Student: One tyrosine stands out at this site, lying on a strand while most of the surface is helical. It belongs to a toxin from a Gammaproteobacteria bacterium, possibly just one domain of it.

Target: MPSYRLSPEAKKELLTIHAHTQYKWGIQQAQKYIDALEKKCEQLARSPHIGRERPEIKTGYRSITEGKHVIFYRVGDSGIEILRVLHGRMDIEHRMEQL

Starting nanobody: EVQLVESGGGLVQPGGSLRLSCAASGRTSSIDFMAWFRQAPGQEREFVAGILLEGDPTLYADSVRGRFTNSRDNSKNTLYLQMNSLRAEDTAVYYCAATRPDSIFNIYRPSVYKYWGQGTLVTVSS

A model of the two together, with the target as the first chain:
């Protein structure tokens, strides 16, 4: 019953991560990493409050780290929305303002 | 309803090149990801390459990386697969497939794709 959906930006970011990881480490390692990201999204759908609140970005936004990436999300009416998936060393506040 | 039509298959010698095309028509606003799959006799369909319709990024199977290149024309309705340095093991029916994935985590699986073309045969042989 709990579910998540990907924003257009998150969908593109996940495909970029997949392509970069595949190019760098091959398809099997890329699949393991992408599987971990998927499992984290599923965990967030079941337990939305496990991520850190990020009110400095916007009230209601939360984040959680998986591997080298930070998953940004919010809790909506029928589940969670995955907003962005950004590398942990990026200028997160600048990138999130583009939402 | 989306229709996909592949073309460009044929017989080519090892080391040769072919360019496949996939023309998409119909309600193309209902898709945002397209991919090539191939199926050799007695084998399951396998992912070859895929791309978002906005043209970035492109994914490739390890067996074709560096030899095959996806591209699109400016119309966004035609996907190309440039196949270079062809080998006997590339012999297969090549399928174009399209979807708007609910999750991008399983795009290498044929079951994620709603729309399929009829296939075009590529034979690499002396």
């Amino acid at each position: 019953m709990p579910s998540y959906r990907l924003s257009p930006e998150a969908k593109k970011e996940l495909l970029t991560i997949h392509a970069h990881t595949q190019y760098k480490w091959g398809i099997q390692q890329a699949q393991k990493y992408i599987d971990a990201l998927e499992k984290k999204c599923e965990q967030l759908a079941r337990s939305p409050h496990i991520g850190r609140e990020r009110p400095e970005i916007k009230t209601g936004y939360r984040s959680i780290t998986e591997g080298k990436h930070v998953i940004f999300y919010r809790v909506g009416d029928s589940g969670i929305e995955i907003l962005r998936v950004l590398h942990g060393r990026m200028d997160i506040e600048h990138r999130m303002e583009q939402l | 309803e989306v229709q996909l039509v592949e073309s460009g298959g044929g017989l080519v010698q090892p080391g040769g090149s072919l360019r496949l095309s996939c023309a998409a028509s119909g309600r193309t606003s209902s898709i945002d990801f397209m991919a090539w799959f191939r199926q050799a006799p007695g084998q399951e369909r396998e992912f070859v390459a895929g791309i978002l319709l906005e043209g970035d990024p492109t994914l490739y199977a390890d067996s074709v990386r560096g030899r095959f290149t996806n591209s699109r024309d400016n119309s966004k309705n035609t996907l190309y697969l440039q196949m270079n340095s062809l080998r006997a093991e590339d012999t297969a029916v090549y399928y174009c497939a399209a979807t708007r994935p609910d999750s991008i985590f399983n795009i290498y699986r044929p079951s994620v794709y709603k729309y399929w073309g009829q296939g075009t045969l590529v034979t690499v042989s002396s």

With each chain numbered sequentially, how do they meet?

Tutor: That tyrosine is the target's Tyr4. The binder's Phe105, in CDR3, lies against it and the helical residues Leu14, Ile34, Leu37 and Glu38. Hydrophobic residues from each CDR gather around target Leu15, and binder Asp32 pairs with target Lys11. Every structure and outcome here is computed, and none has been tested by experiment.

Student: The first trial puts aspartate in place of the binder's Leu52, in CDR2. What happens?

Tutor: Predicted binding stays about level. Leucine rests against target Lys12 and Leu15; aspartate keeps the Leu15 contact and forms a salt bridge with Lys12. The cost of taking a charge out of water may offset that pairing. The starting design remains the reference, the best so far.

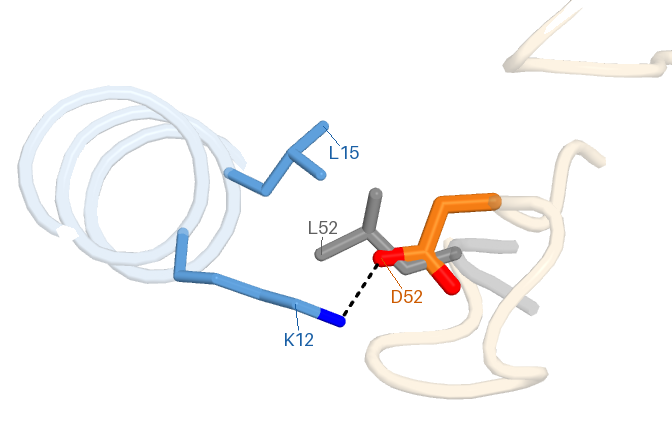
Aspartate replacing Leu52 near Lys12 and Leu15, with the old side chain gray, the new one orange and target residues blue. Dashes in these pictures mark polar contacts in a single prediction; a bond that most other predictions lack is treated as absent in the text.

Student: What about glutamine in place of Asp32, in CDR1?

Tutor: No real change is expected. The salt bridge to target Lys11 goes, and glutamine finds no lasting partner. Binder Glu54 meanwhile pairs with target Lys12, which may compensate.

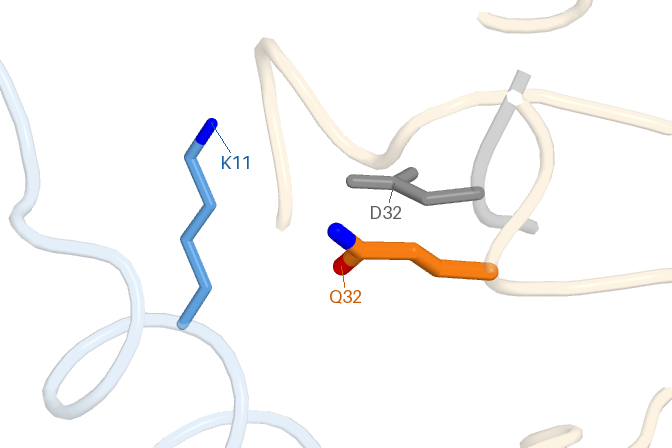
Glutamine replacing Asp32, with target Lys11.

Student: And glutamate in place of Asp32?

Tutor: This too looks neutral. The longer acid keeps the salt bridge with target Lys11, so either length seems to fit. Aspartate stays.

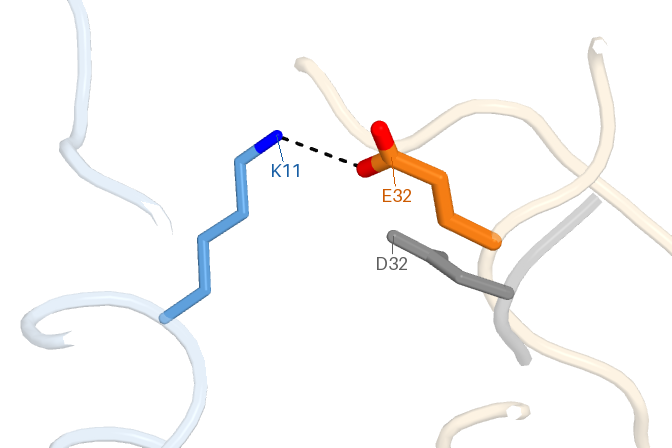
Glutamate replacing Asp32, with target Lys11.

Student: How does valine in place of Thr58, in CDR2, fare?

Tutor: It is expected neither to help nor to hurt. Both side chains only graze target Ala19, so exchanging a hydroxyl for a methyl probably matters little here.

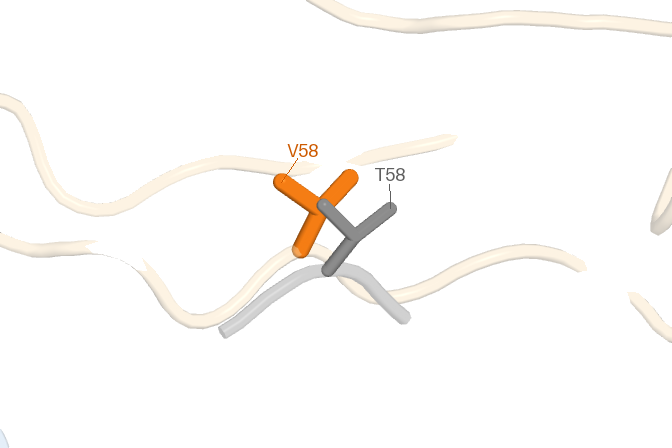
Valine replacing Thr58, with no target residue close enough to draw.

Student: Next come methionine in place of Phe33, in CDR1, and isoleucine in place of Pro57, in CDR2.

Tutor: Together they leave the prediction much as it was. Methionine largely gives up the ring's contact with target Leu15. Isoleucine keeps proline's contact with Leu15 but trades Thr16 for Lys12. Hydrophobic contact seems to be rearranged without profit.

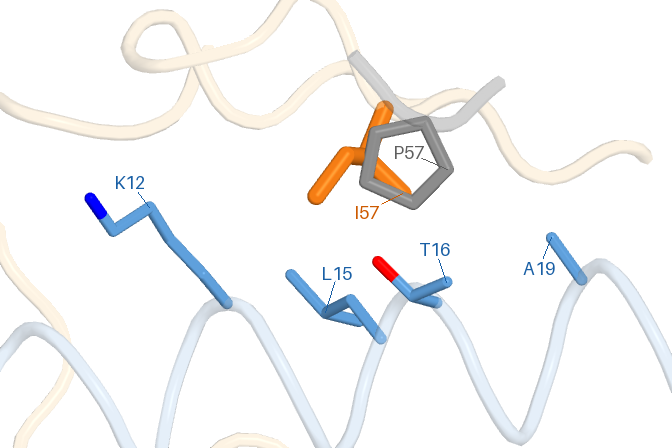
Isoleucine replacing Pro57, with target Lys12, Leu15, Thr16 and Ala19.

Student: Suppose we have tryptophan in place of Phe33, and leucine in place of Tyr108 in CDR3?

Tutor: The pair is expected to make little difference. Tryptophan covers target Leu15 as phenylalanine does, while leucine leaves tyrosine's partner, Gln31, for His18 and Ile27. Neither edit is kept.

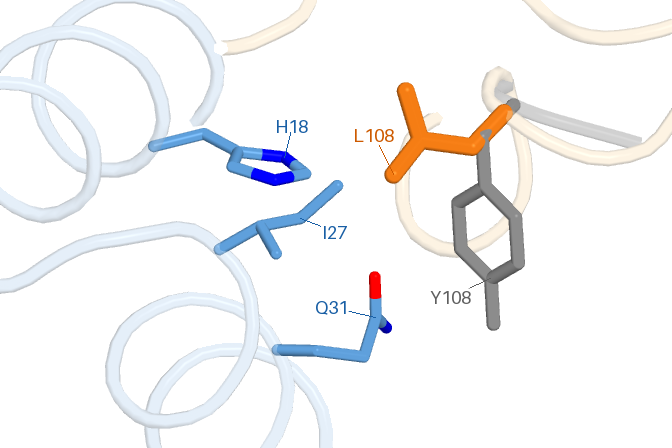
Leucine replacing Tyr108, with target His18, Ile27 and Gln31.

Student: What does glutamine in place of Pro101, in CDR3, do?

Tutor: Predicted binding hardly moves. Proline only brushes target Lys11, whereas glutamine lies against it. Binder Ile104 loses contact with target Leu14, however, so gains and losses may cancel.

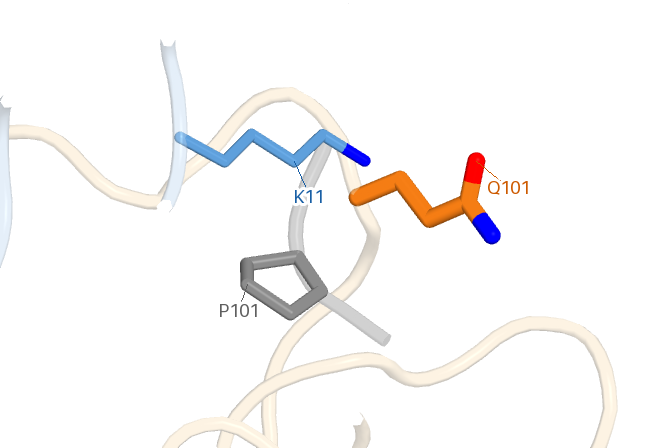
Glutamine replacing Pro101, with target Lys11.

Student: Now threonine in place of Ser103 and arginine in place of Asn106, both in CDR3?

Tutor: These are expected to help, and both enter the reference. Serine skims target Tyr4, Leu6 and Glu38, while threonine makes no stable contact. Arginine turns asparagine's faint contact with Glu38 into a salt bridge. That charge pairing is a plausible reason, but the edits arrive together, so neither can take the credit.

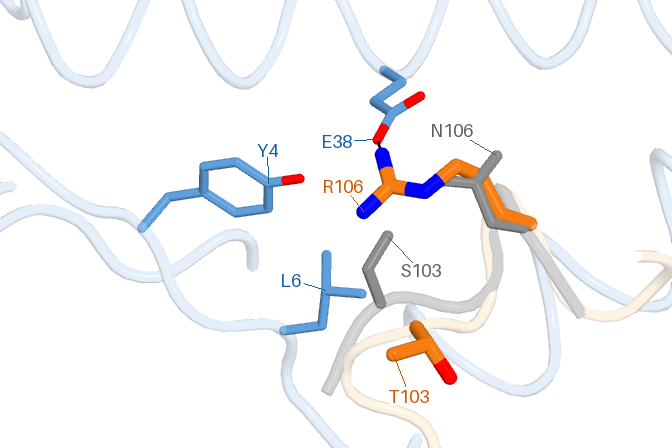
Arginine replacing Asn106 and threonine replacing Ser103, with target Tyr4, Leu6 and Glu38.

Student: What follows from methionine in place of Leu52 and valine in place of Gly55, in CDR2?

Tutor: The combination is expected to hurt. In this reference, leucine touches target Lys11, Lys12 and Leu15; methionine retains only Leu15. Valine reaches Lys12, which glycine scarcely does, but binder Pro57 slips off Lys12 and Leu15. Either edit might disturb the loop's fit, and both are dropped.

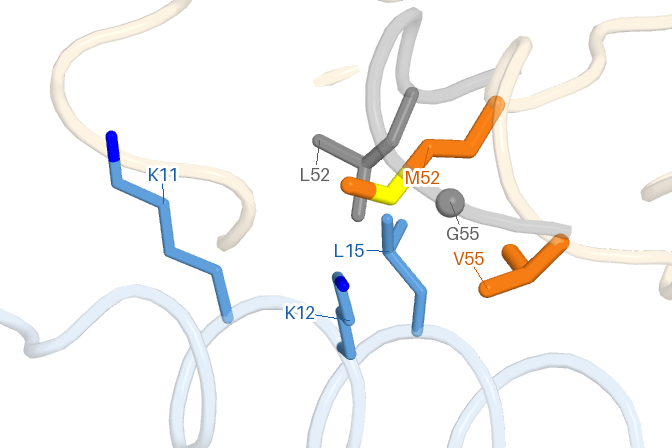
Methionine replacing Leu52 and valine replacing Gly55, with target Lys11, Lys12 and Leu15.

Student: And threonine in place of Tyr108?

Tutor: That is expected to help, and it carries forward. Tyrosine leans on target His18 and Gln31, whereas threonine hydrogen-bonds to Gln31. Binder Phe105 also gains contact with target Leu6. A small polar side chain may suit the glutamine's amide while giving CDR3 room to settle.

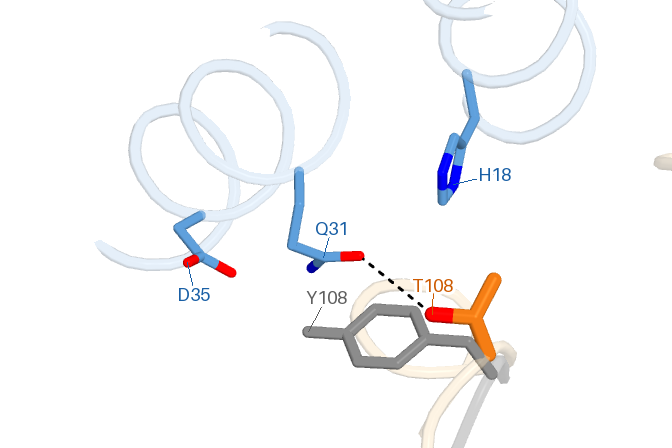
Threonine replacing Tyr108, with target His18, Gln31 and Asp35.

Student: Then glycine in place of Leu59, in CDR2, with leucine in place of Phe105?

Tutor: Binding is predicted to suffer badly. Glycine gives up leucine's hold on target His18 and Ala19. At 105, leucine abandons the ring's whole patch, from Tyr4 and Leu6 to Leu37 and Glu38, and just grazes His18. Binder Ile104 also shifts off target Leu15. Packing is disrupted in separate places, so the blame can't be divided.

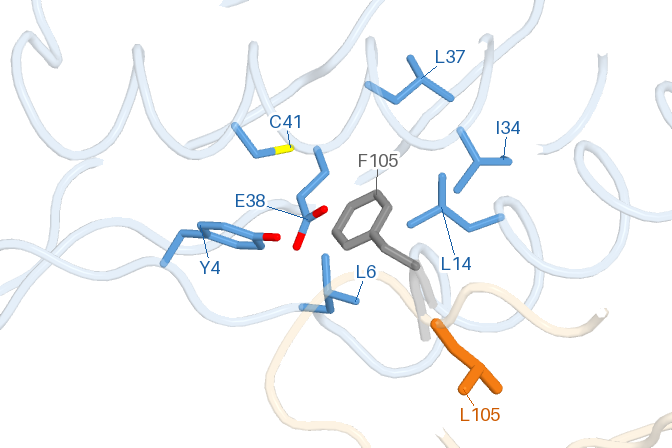
Leucine replacing Phe105, with target residues including Tyr4, Leu14, Ile34 and Glu38.

Student: How about tyrosine in place of Phe105?

Tutor: The expected effect is about nil, although the contacts change. Tyrosine leaves much of the hydrophobic patch to lie against target Ile34 and Asp35, and a backbone hydrogen bond forms with Glu38. Binder Arg106 loses its salt bridge to Glu38. The two arrangements seem comparable, and phenylalanine stays.

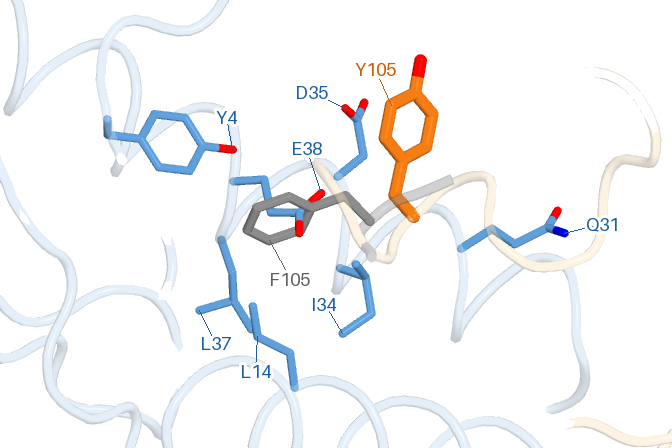
Tyrosine replacing Phe105, with target residues including Ile34, Asp35 and Glu38.

Student: And histidine in place of Phe105?

Tutor: Histidine is expected to help, and joins the reference. Like tyrosine, it trades the broad patch for target Ile34, Asp35 and a backbone hydrogen bond with Glu38, and Arg106 loses its bridge. But its side chain also hydrogen-bonds to Glu38, as does the backbone of binder Ile104. Those extra bonds may explain the advantage, even though binder Arg100 now sits near the like-charged target Lys11.

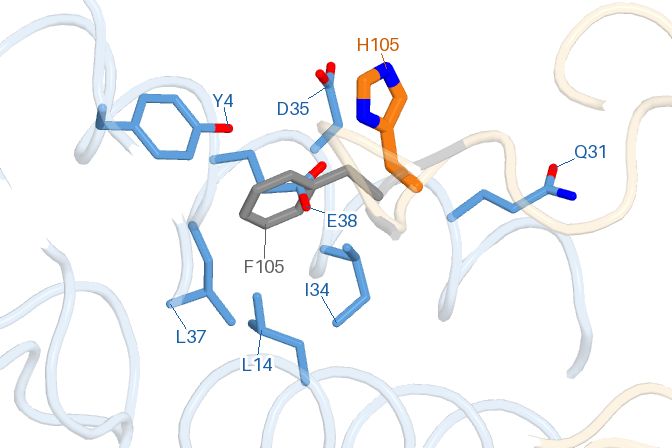
Histidine replacing Phe105, with target residues including Ile34, Asp35 and Glu38.

Student: What of glycine in place of Asp102, in CDR3?

Tutor: It is expected to hurt. Both residues are only marginally in touch with target Tyr4 and Leu6, so the contacts don't explain it. Glycine may make the loop too flexible.

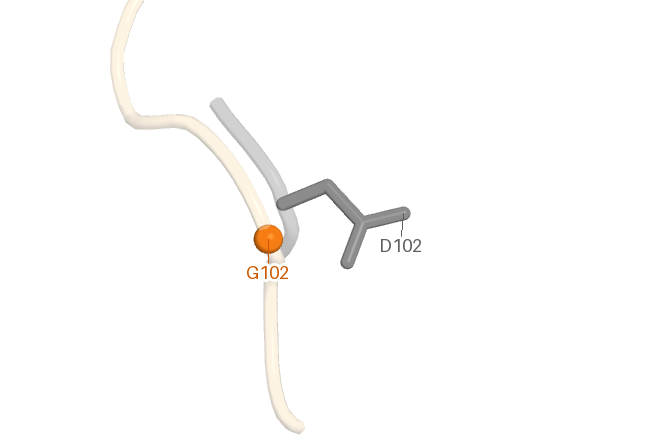
Glycine replacing Asp102, with no target residue close enough to draw.

Student: What happens with lysine in place of Pro101?

Tutor: The predicted loss is large. Where proline merely brushes target Lys11, lysine brings a positive charge close to it. Binder His105 also loses Ile34 and Asp35, though Arg106 pairs with that target aspartate. Since glutamine was tolerated in an earlier reference, repulsion seems likelier than a strict need for proline.

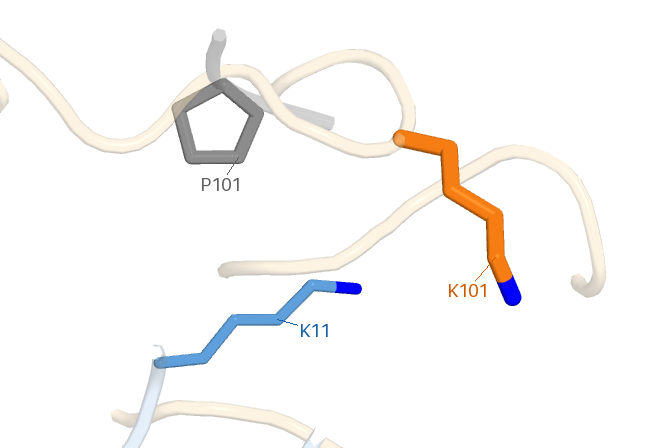
Lysine replacing Pro101 near target Lys11, with the old binder laid onto the new pose.

Student: Next, phenylalanine in place of Asp56, in CDR2, and serine in place of Asp102?

Tutor: No appreciable shift is expected, and the reference stands. Position 56 stays at the fringe of target Lys12, now also brushing Thr16, and serine is as remote from Tyr4 and Leu6 as aspartate. Binder Glu54 pairs with Lys12. Position 102 may not need a charge, though the second edit clouds that reading.

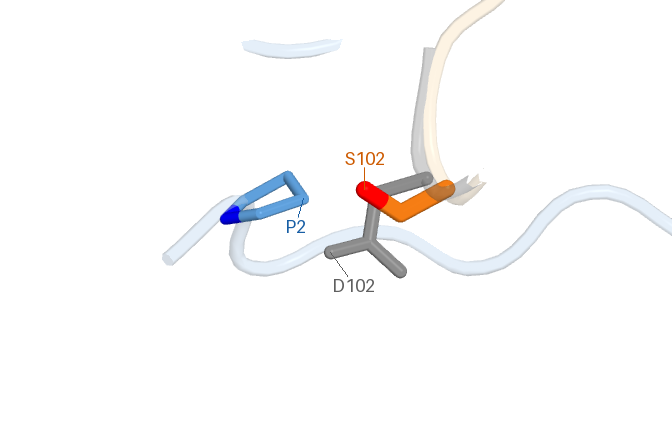
Serine replacing Asp102, with target Pro2.

Student: And leucine in place of Asp32?

Tutor: That is expected to hurt a great deal. Leucine touches target Lys11 but cannot form the salt bridge, and contacts fade between binder Leu59 and target Leu15, and between binder His105 and target Asp35. Glutamine lost the bridge harmlessly earlier, so perhaps this spot needs polarity, or the acid matters more now that Arg100 is near Lys11.

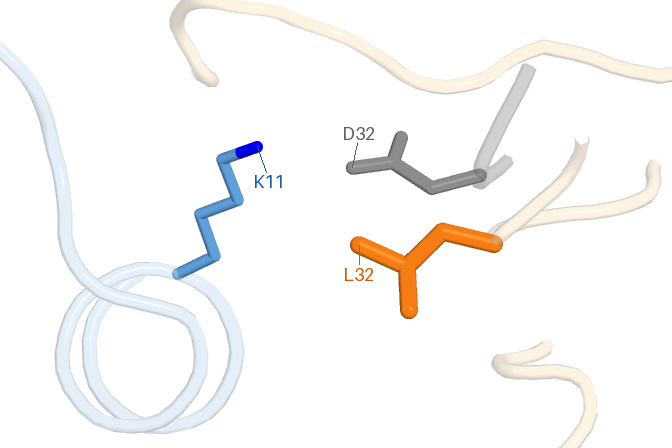
Leucine replacing Asp32, with target Lys11.

Student: What about glutamate in place of Leu52 together with lysine in place of His105?

Tutor: Weaker binding is predicted. Glutamate touches target Lys12 and Leu15, but loses Lys11 and forms no salt bridge. Lysine pairs with target Glu42 and keeps the backbone bond to Glu38, yet gives up histidine's side-chain bond and its contacts with Ile34 and Asp35. The new bridge apparently doesn't cover the combined losses.

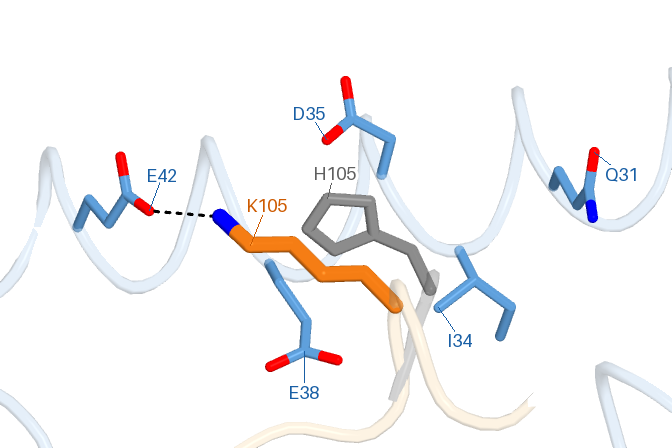
Lysine replacing His105, with target residues including Ile34, Asp35, Glu38 and Glu42.

Student: And aspartate in place of Glu54, in CDR2?

Tutor: The prediction is essentially unchanged, so glutamate stays. It hardly meets target Lys12, while aspartate sits against it and forms a salt bridge. Such a pair may be worth little if water competes for both charges.

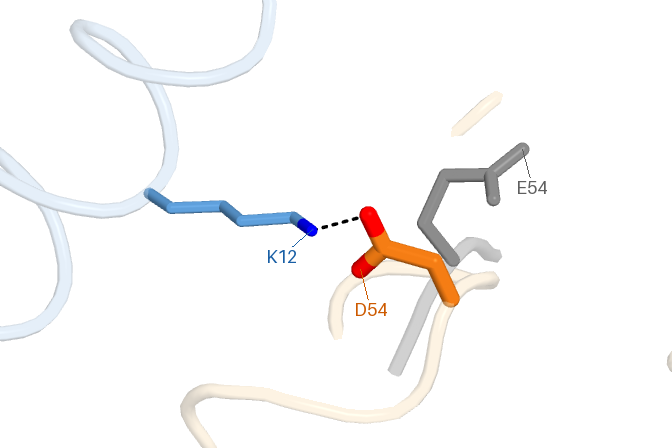
Aspartate replacing Glu54, with target Lys12.

Student: Which design comes out best overall?

Tutor: The one carrying Thr103, His105, Arg106 and Thr108, all in CDR3. It is predicted to bind far better than the start, with moderate confidence in the modelled interface.

Final nanobody: EVQLVESGGGLVQPGGSLRLSCAASGRTSSIDFMAWFRQAPGQEREFVAGILLEGDPTLYADSVRGRFTNSRDNSKNTLYLQMNSLRAEDTAVYYCAATRPDTIHRITRPSVYKYWGQGTLVTVSS

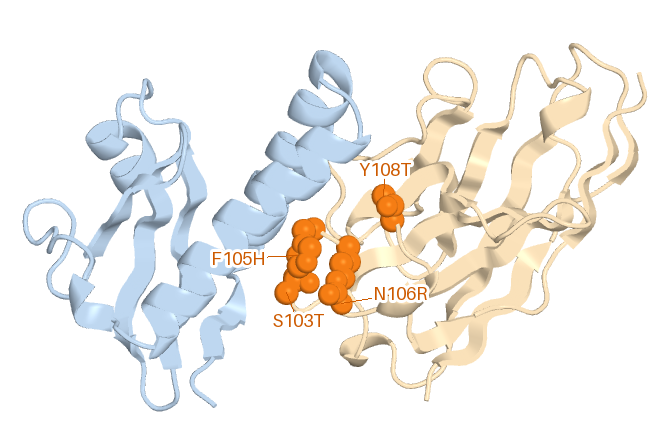
The final complex, with the target pale blue, the binder pale orange and side chains that differ from the start as orange spheres.

Student: So what does this target want from a binder?

Tutor: The predictions favor hydrophobic cover around target Leu15, supplied by binder Phe33, Leu52, Pro57, Leu59 and Ile104, with the framework meeting Gln22 and Tyr23. In CDR3 they favor a ring at 105 that can hydrogen-bond to target Glu38, as histidine does, and a small polar residue at 108 for Gln31. Thr103 and Arg106 help as a pair, though the arginine's salt bridge is absent from the final model. Facing target Lys11, position 32 is best kept acidic, or at least polar.

They disfavor leucine at 32, a positive charge at 101, glycine at 102, and shrinking the side chains at 59 and 105 together. Extra salt bridges to target Lys12 bring no clear predicted gain.